Client: The target is the putative peroxiredoxin bcp.

Target sequence: MGEILEADKERKITLNVDDEAPLFCLKNGEDDDVCLKDFIGKKVVLYFYPKDNTPGCTIEACEFSANFDEFIAQNAVIIGVSPDSVKSHANFAAKQSLKHILLSDSDHEVSKLYGVWQVKKNYGREYLGVVRSTFVIDENGKICKIYKNVRAKDHAAKVLADLAK

Starting binder: MSPEERIKATARAMHRHYHRELRAQGRVLRKMRDEAATMSGEDRRRKEREIRAVRRAHEAKINGLIEEMLAYKEANQ

Structure prediction before any mutation:
Amino acid sequence: MGEILEADKERKITLNVDDEAPLFCLKNGEDDDVCLKDFIGKKVVLYFYPKDNTPGCTIEACEFSANFDEFIAQNAVIIGVSPDSVKSHANFAAKQSLKHILLSDSDHEVSKLYGVWQVKKNYGREYLGVVRSTFVIDENGKICKIYKNVRAKDHAAKVLADLAK
Amino acid sequence: MSPEERIKATARAMHRHYHRELRAQGRVLRKMRDEAATMSGEDRRRKEREIRAVRRAHEAKINGLIEEMLAYKEANQ
């Protein structure tokens, strides 16, 4: 069993509305570098999810993708982040015909930076993983909404409704 | 490749092109805004006018790509 460090046990989302969104660059499914700063002037719906091809993560990704045109109308780009590989993201996007960006955080550093890489419990076992969370980042790179520990179903519609005010 | 698979692959390629264009535009605008931040007075005002003109051109190109994606979706419903 892997060692869970003291920092891991204490990690939580400490970002607040009006904070500068922490900057990063990660690879997408085409192995292109995608940097958060490339989207200045757009809203960014940045969602973190545990793992490609699981039932909950598939529901969430498909619901975001189904609303792609509506998010564009709100001046928003959708970005999903998980620890999965570039190849896994490419396969997941192809299988589910996903329209939005998926980024590979295989070393968990961006998930740590956003406070979503946390100790989770399943059947009495502790392990490290991504807590399903979403950050809405405004056109100036500031966090304007945070959704912590969300359930996958209906989440994309909720985010979209909140963007439309 | 089946016709359905080809339609989906083409749509995915259009969405990838759209996102690549957005990132390219963002990099240009970020560089211009960084340059403007080092300026003052009339130099800064001129740079800010230039930034607004570039933003308008970028929006026109993005709207064209959106129209292409919508037209492709309509044609293959």

Consultant: Every structure and binding effect discussed here is a computer prediction, not a measurement.

Client: Should H15A in the binder be considered a gain-of-binding replacement?

Consultant: No, it is predicted to bind far worse than the starting design, our reference. Binder His15, on the first helix, rests against the target's Phe68 and Lys99. With alanine, the binder has no reliable placement, which suggests that a methyl group cannot cover the surface the ring does.

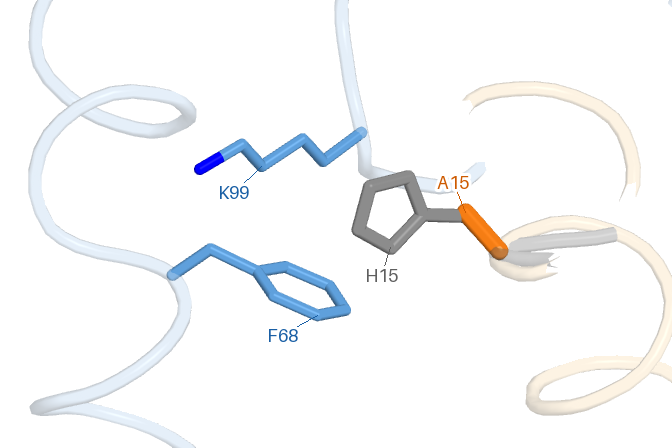
H15A is overlaid on the reference pose near target Phe68 and Lys99, with the old side chain gray, the new one orange and target residues blue. Throughout, dashed lines are the polar contacts of just the one model drawn; some don't hold up in repeat predictions, and the text doesn't count them.

Client: Is H19T likely to gain or lose affinity?

Consultant: Likely to lose a great deal, by prediction. One turn along from His15, binder His19 nestles against target Phe68, His100 and Ile101. The threonine design yields no trustworthy complex, perhaps because this short, branched side chain reaches less far and suits a helix less well.

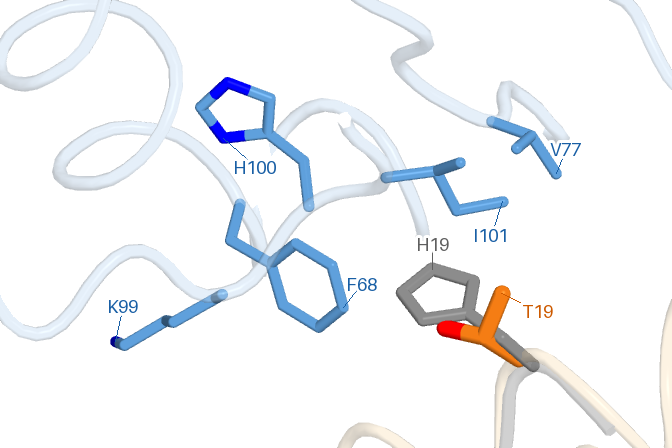
H19T is overlaid on the reference pose beside target Phe68, His100 and Ile101.

Client: Does H19Y raise, lower or preserve binding?

Consultant: It lowers predicted binding sharply. Tyrosine keeps the histidine's partners, adds target Phe39 and Val77, and hydrogen-bonds to the backbone of target Ile78. Binder Arg16 also gains a salt bridge to target Glu30. These added contacts do not explain the loss, though the site may accommodate a larger ring poorly.

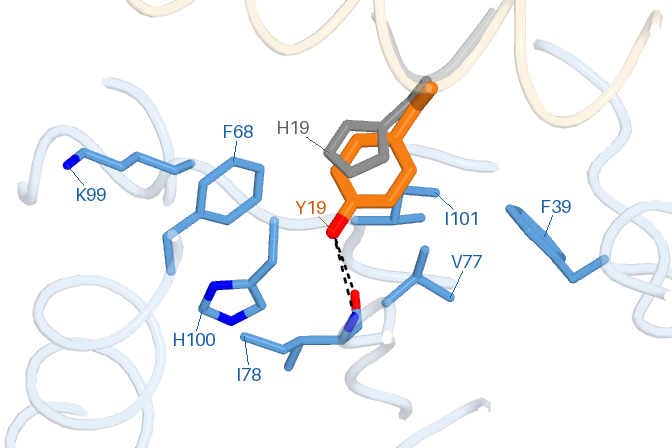
H19Y is shown among target Phe39, Phe68, Val77, Ile78, His100 and Ile101.

Client: Would R27H bind more weakly than the reference, or more strongly?

Consultant: Much more weakly, according to the prediction. Binder Arg27, on the first helix, lies against target Asp38 and forms a salt bridge with it. Histidine only grazes that aspartate, probably because it is shorter and mostly uncharged.

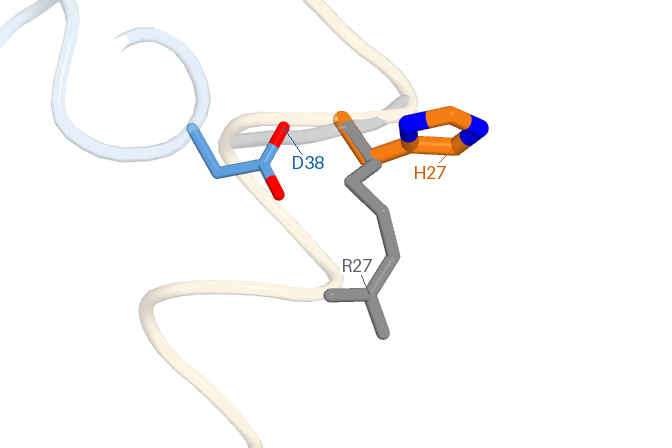
R27H is shown beside target Asp38.

Client: Does L22Q count as a gain in binding?

Consultant: No, the computed loss is large. Binder Leu22, on the first helix, only brushes target Asp38, Phe39, Lys42 and Val77, yet glutamine leaves the binding arrangement uncertain. A polar amide may be costly to bury beside phenylalanine and valine.

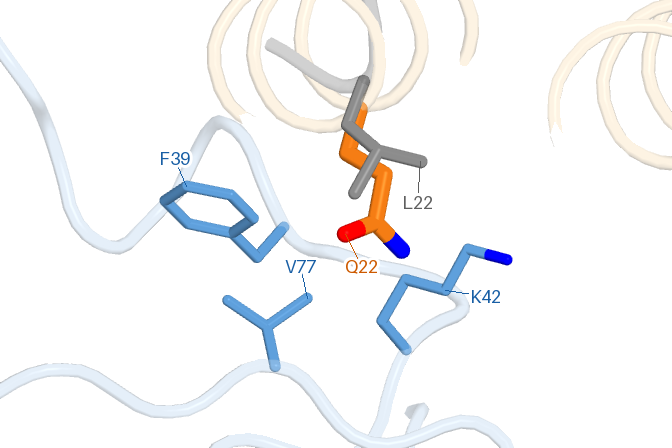
L22Q is overlaid on the reference pose near target Phe39, Lys42 and Val77.

Client: How do you assess R23H, as a likely gain or loss of affinity?

Consultant: A large loss is expected. Binder Arg23, on the first helix, forms a salt bridge with target Asp32 and lies across Val34, Asp38 and Phe39. Histidine keeps target Val34 and Asp38, and hydrogen-bonds to Asp38 and the Asp33 backbone, but gives up Asp32 and Phe39.

Its neighbours shift too. Binder Arg20 swaps its salt bridge from target Asp32 to Glu30, while binder Arg16 and Arg27 lose their packing against target Glu30 and Asp38, respectively. Binder His19 gains a hydrogen bond to the target's Lys99 backbone, and binder Leu22 settles against target Phe39. The new contacts apparently cannot replace the original charged network.

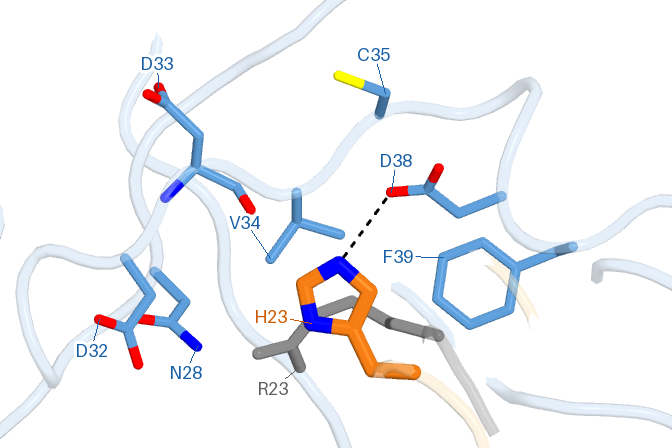
R23H is shown with target Asp32, Asp33, Val34, Asp38 and Phe39.

Client: Is binding raised, lowered or preserved by V54L?

Consultant: Greatly lowered, in the model. Binder Val54, on the second helix, has no persistent target contact, and the leucine design cannot be placed with confidence. Contacts offer no explanation, although the extra bulk might disturb the binder's own fold.

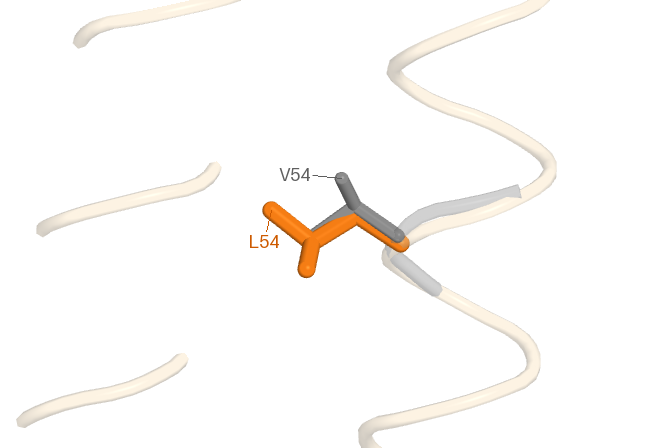
V54L is overlaid on the reference pose, with no target residue close enough to draw.

Client: Would L70D be weaker or stronger than the reference?

Consultant: Far weaker, the prediction says. Binder Leu70, on the second helix, just reaches target Asp69, and with aspartate no dependable complex emerges. Placing one negative charge beside another is a plausible cause, as is losing leucine's nonpolar bulk.

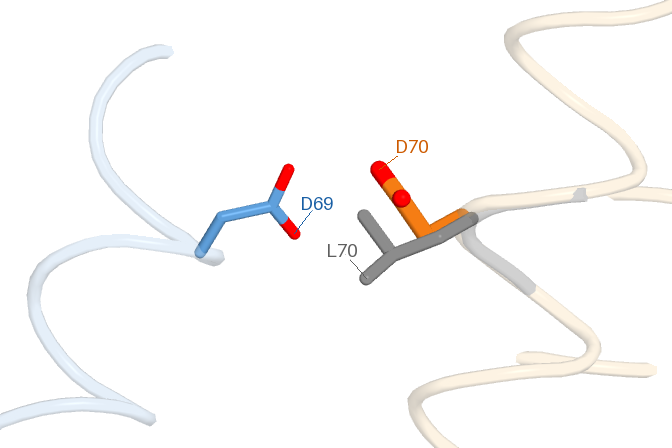
L70D is overlaid on the reference pose next to target Asp69.

Client: Should R33M be considered a gain-of-binding replacement?

Consultant: Yes, it gains predicted binding, and this design becomes the reference. Binder Arg33, on the first helix, skims target Ile40, while methionine makes no consistent target contact here. An uncharged side chain may suit that nonpolar neighbour, but the contacts do not account for the gain.

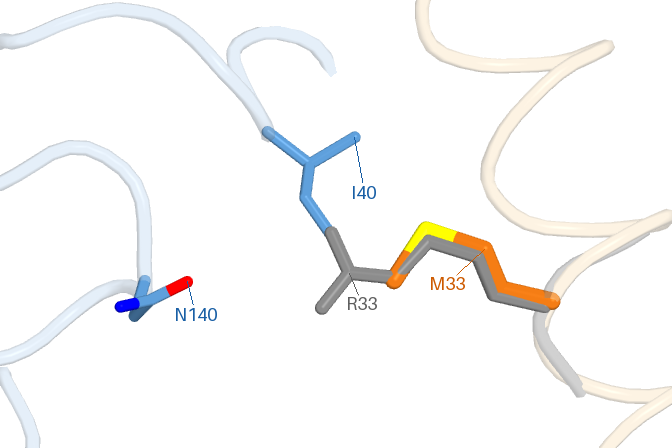
R33M is shown near target Ile40 and Asn140.

Client: With Met33 carried forward, is H15D likely to gain or lose affinity?

Consultant: It is expected to lose heavily. Aspartate removes the ring that meets target Phe68 and Lys99, and the binder's position becomes uncertain, as with alanine. Even a charge complementary to the lysine does not help, so the ring's packing seems to be what matters.

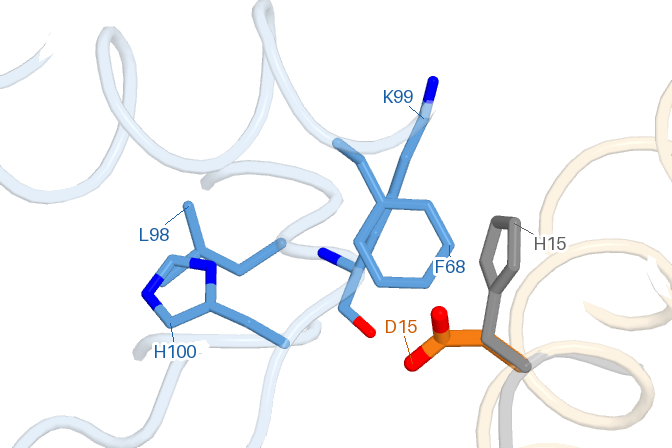
H15D is overlaid on the reference pose by target Phe68, Leu98, Lys99 and His100.

Client: Does K8T raise, lower or preserve binding?

Consultant: It roughly preserves computed binding, so the reference keeps Lys8. Early in the binder's first helix, both lysine and threonine make only glancing contact with target Ser97. There seems to be little at stake at this edge.

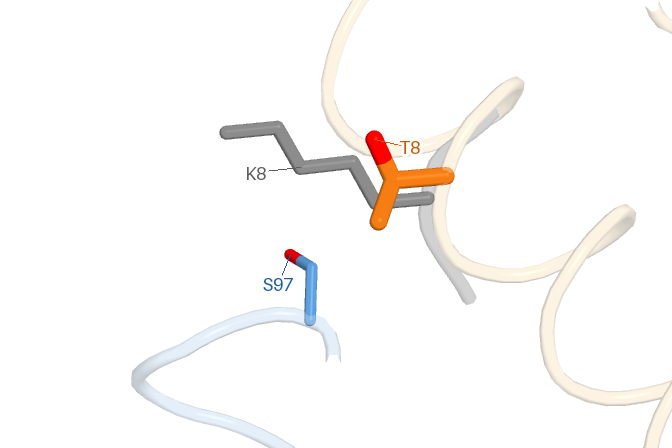
K8T is shown beside target Ser97.

Client: Would R30K bind more weakly or more strongly?

Consultant: Probably neither; the predictions are about equal, and the reference stands. Binder Arg30, on the first helix, forms a salt bridge with target Asp38. It also leans on target Lys37 and hydrogen-bonds to its backbone, bringing two positive charges close. Lysine loses all this and merely brushes target Ile40. The lost attraction and the relieved repulsion may cancel.

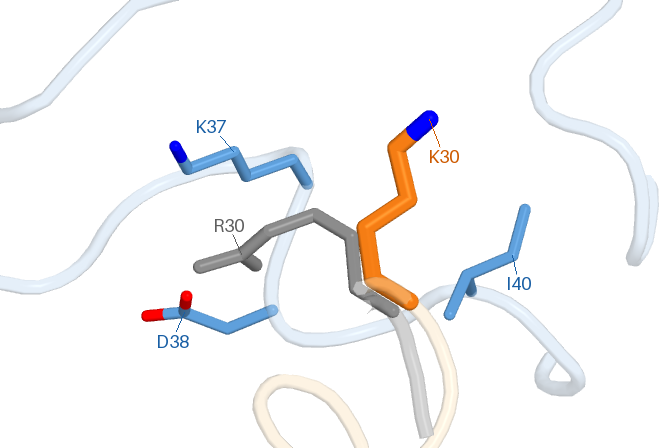
R30K is shown with target Lys37, Asp38 and Ile40.

Client: Is R20S a gain-of-binding replacement?

Consultant: No, it loses binding in the model. Binder Arg20, on the first helix, forms a salt bridge with target Asp32, whereas serine holds no lasting contact. Binder Leu22 gains packing against target Phe39, but that apparently does not repay the missing charge pair.

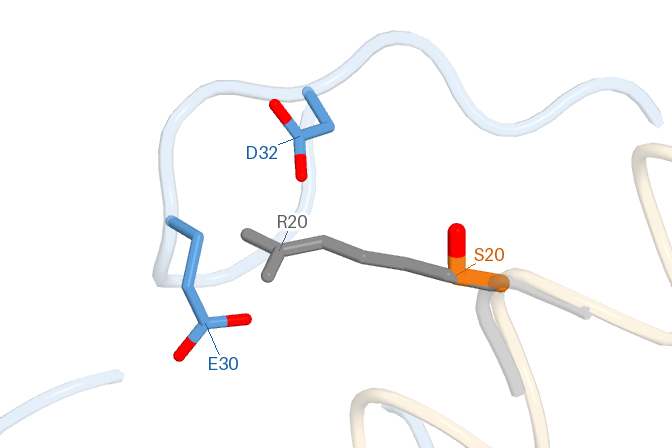
R20S is shown near target Glu30 and Asp32.

Client: Is the R30N design likely to gain or lose affinity?

Consultant: Likely to gain, by prediction, so Asn30 joins Met33 in the reference. Asparagine keeps the hydrogen bond to the backbone of target Lys37 without a positive charge beside that lysine, though it gives up the packing there and the salt bridge to target Asp38. Since the lysine replacement lacks this bond and only ties, a neutral donor seems the better match.

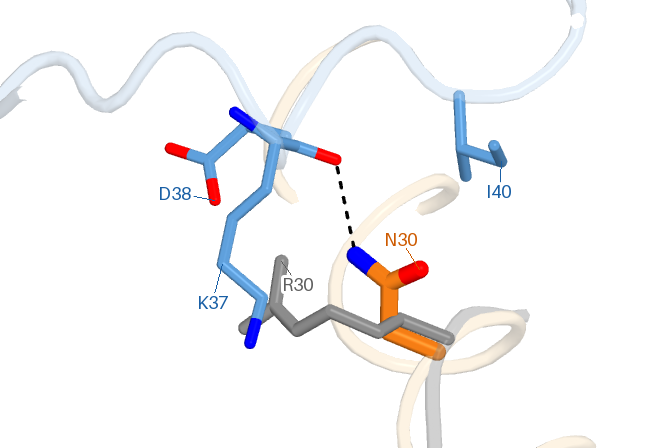
R30N is shown with target Lys37, Asp38 and Ile40.

Client: Does Q25G raise binding, lower it or preserve it?

Consultant: Predicted binding is about the same, and the reference keeps Gln25. Neither glutamine nor glycine engages the target steadily from this spot on the binder's first helix. Glycine often destabilizes helices, but no clear cost appears here.

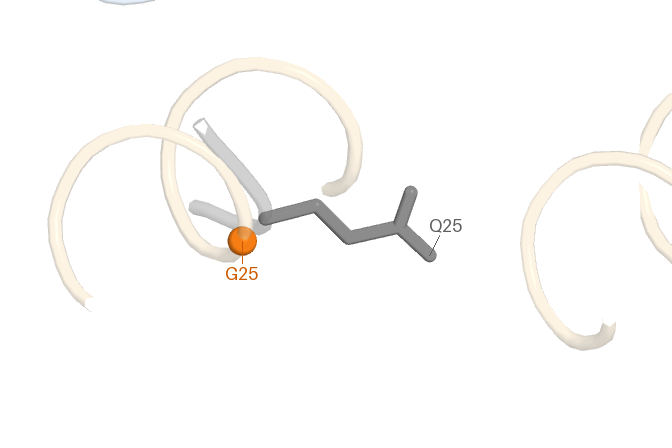
Q25G is shown with no target residue close enough to draw.

Client: Would Y18V be weaker or stronger than the reference?

Consultant: Much weaker, as modelled. Binder Tyr18, on the first helix, covers target Phe68 and Ile72, while valine scarcely reaches Phe68. Binder Leu22 picks up packing against target Phe39 and Val77, but that seems a poor substitute for a broad aromatic ring on this nonpolar patch.

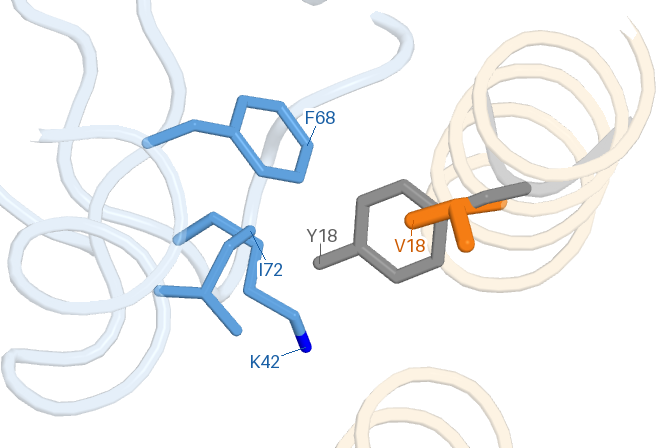
Y18V is shown with target Lys42, Phe68 and Ile72.

Client: Should L22Y be considered a gain in binding?

Consultant: No, predicted binding falls steeply. Binder Leu22 sits lightly against target Asp38, Phe39, Lys42 and Val77, and tyrosine leaves no convincing bound arrangement. Together with the glutamine result, this suggests a space that needs a nonpolar side chain of moderate size.

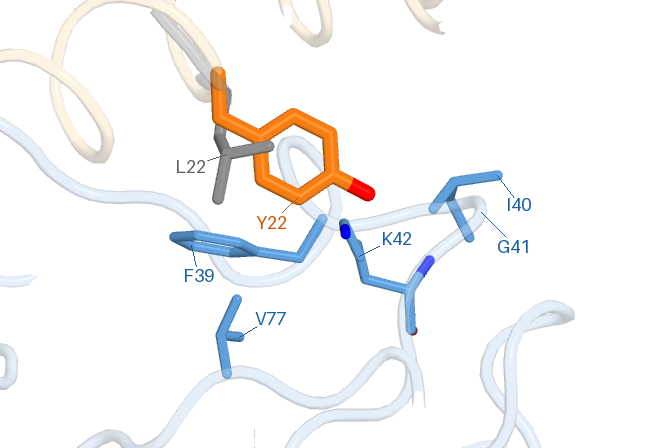
L22Y is overlaid on the reference pose near target Phe39, Lys42 and Val77.

Client: Which design comes out best overall?

Consultant: The one carrying R33M and R30N, which is predicted to bind far better than the start and has a confidently modelled interface. It retains the starting contacts, and binder Asn30 hydrogen-bonds to the target's Lys37 backbone. In this complex, binder Met33 also rests on target Ile40, and binder Leu70 on target Asp69.

Its sequence is: MSPEERIKATARAMHRHYHRELRAQGRVLNKMMDEAATMSGEDRRRKEREIRAVRRAHEAKINGLIEEMLAYKEANQ

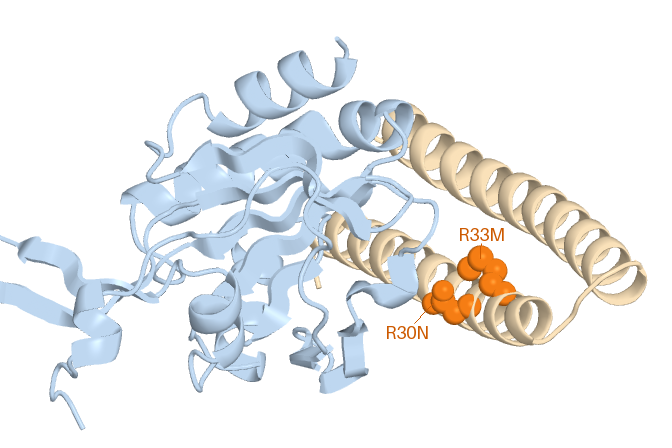
The whole final complex is shown with the target pale blue, the binder pale orange and the side chains from R30N and R33M as orange spheres.

Client: What does this target want from a binder?

Consultant: The predictions favor an interface carried mainly by the first helix. Around target Phe68, they favor rings: binder His15, Tyr18 and His19, with a medium-sized nonpolar Leu22 alongside. Opposite target Asp32 and Asp38, they favor long, positive side chains: binder Arg20, Arg23 and Arg27. Near target Lys37 and Ile40, they prefer uncharged ones, a hydrogen-bond donor at binder position 30 and methionine at 33.

On the binder, they argue against replacing the rings with small side chains, putting tyrosine at 19, making 22 polar or bulky, or shortening those three arginines. On the second helix, they disfavor an acid at 70, beside target Asp69, and leucine at 54. Extra contacts do not guarantee better predicted binding, and a residue with little or no target contact may still need to stay.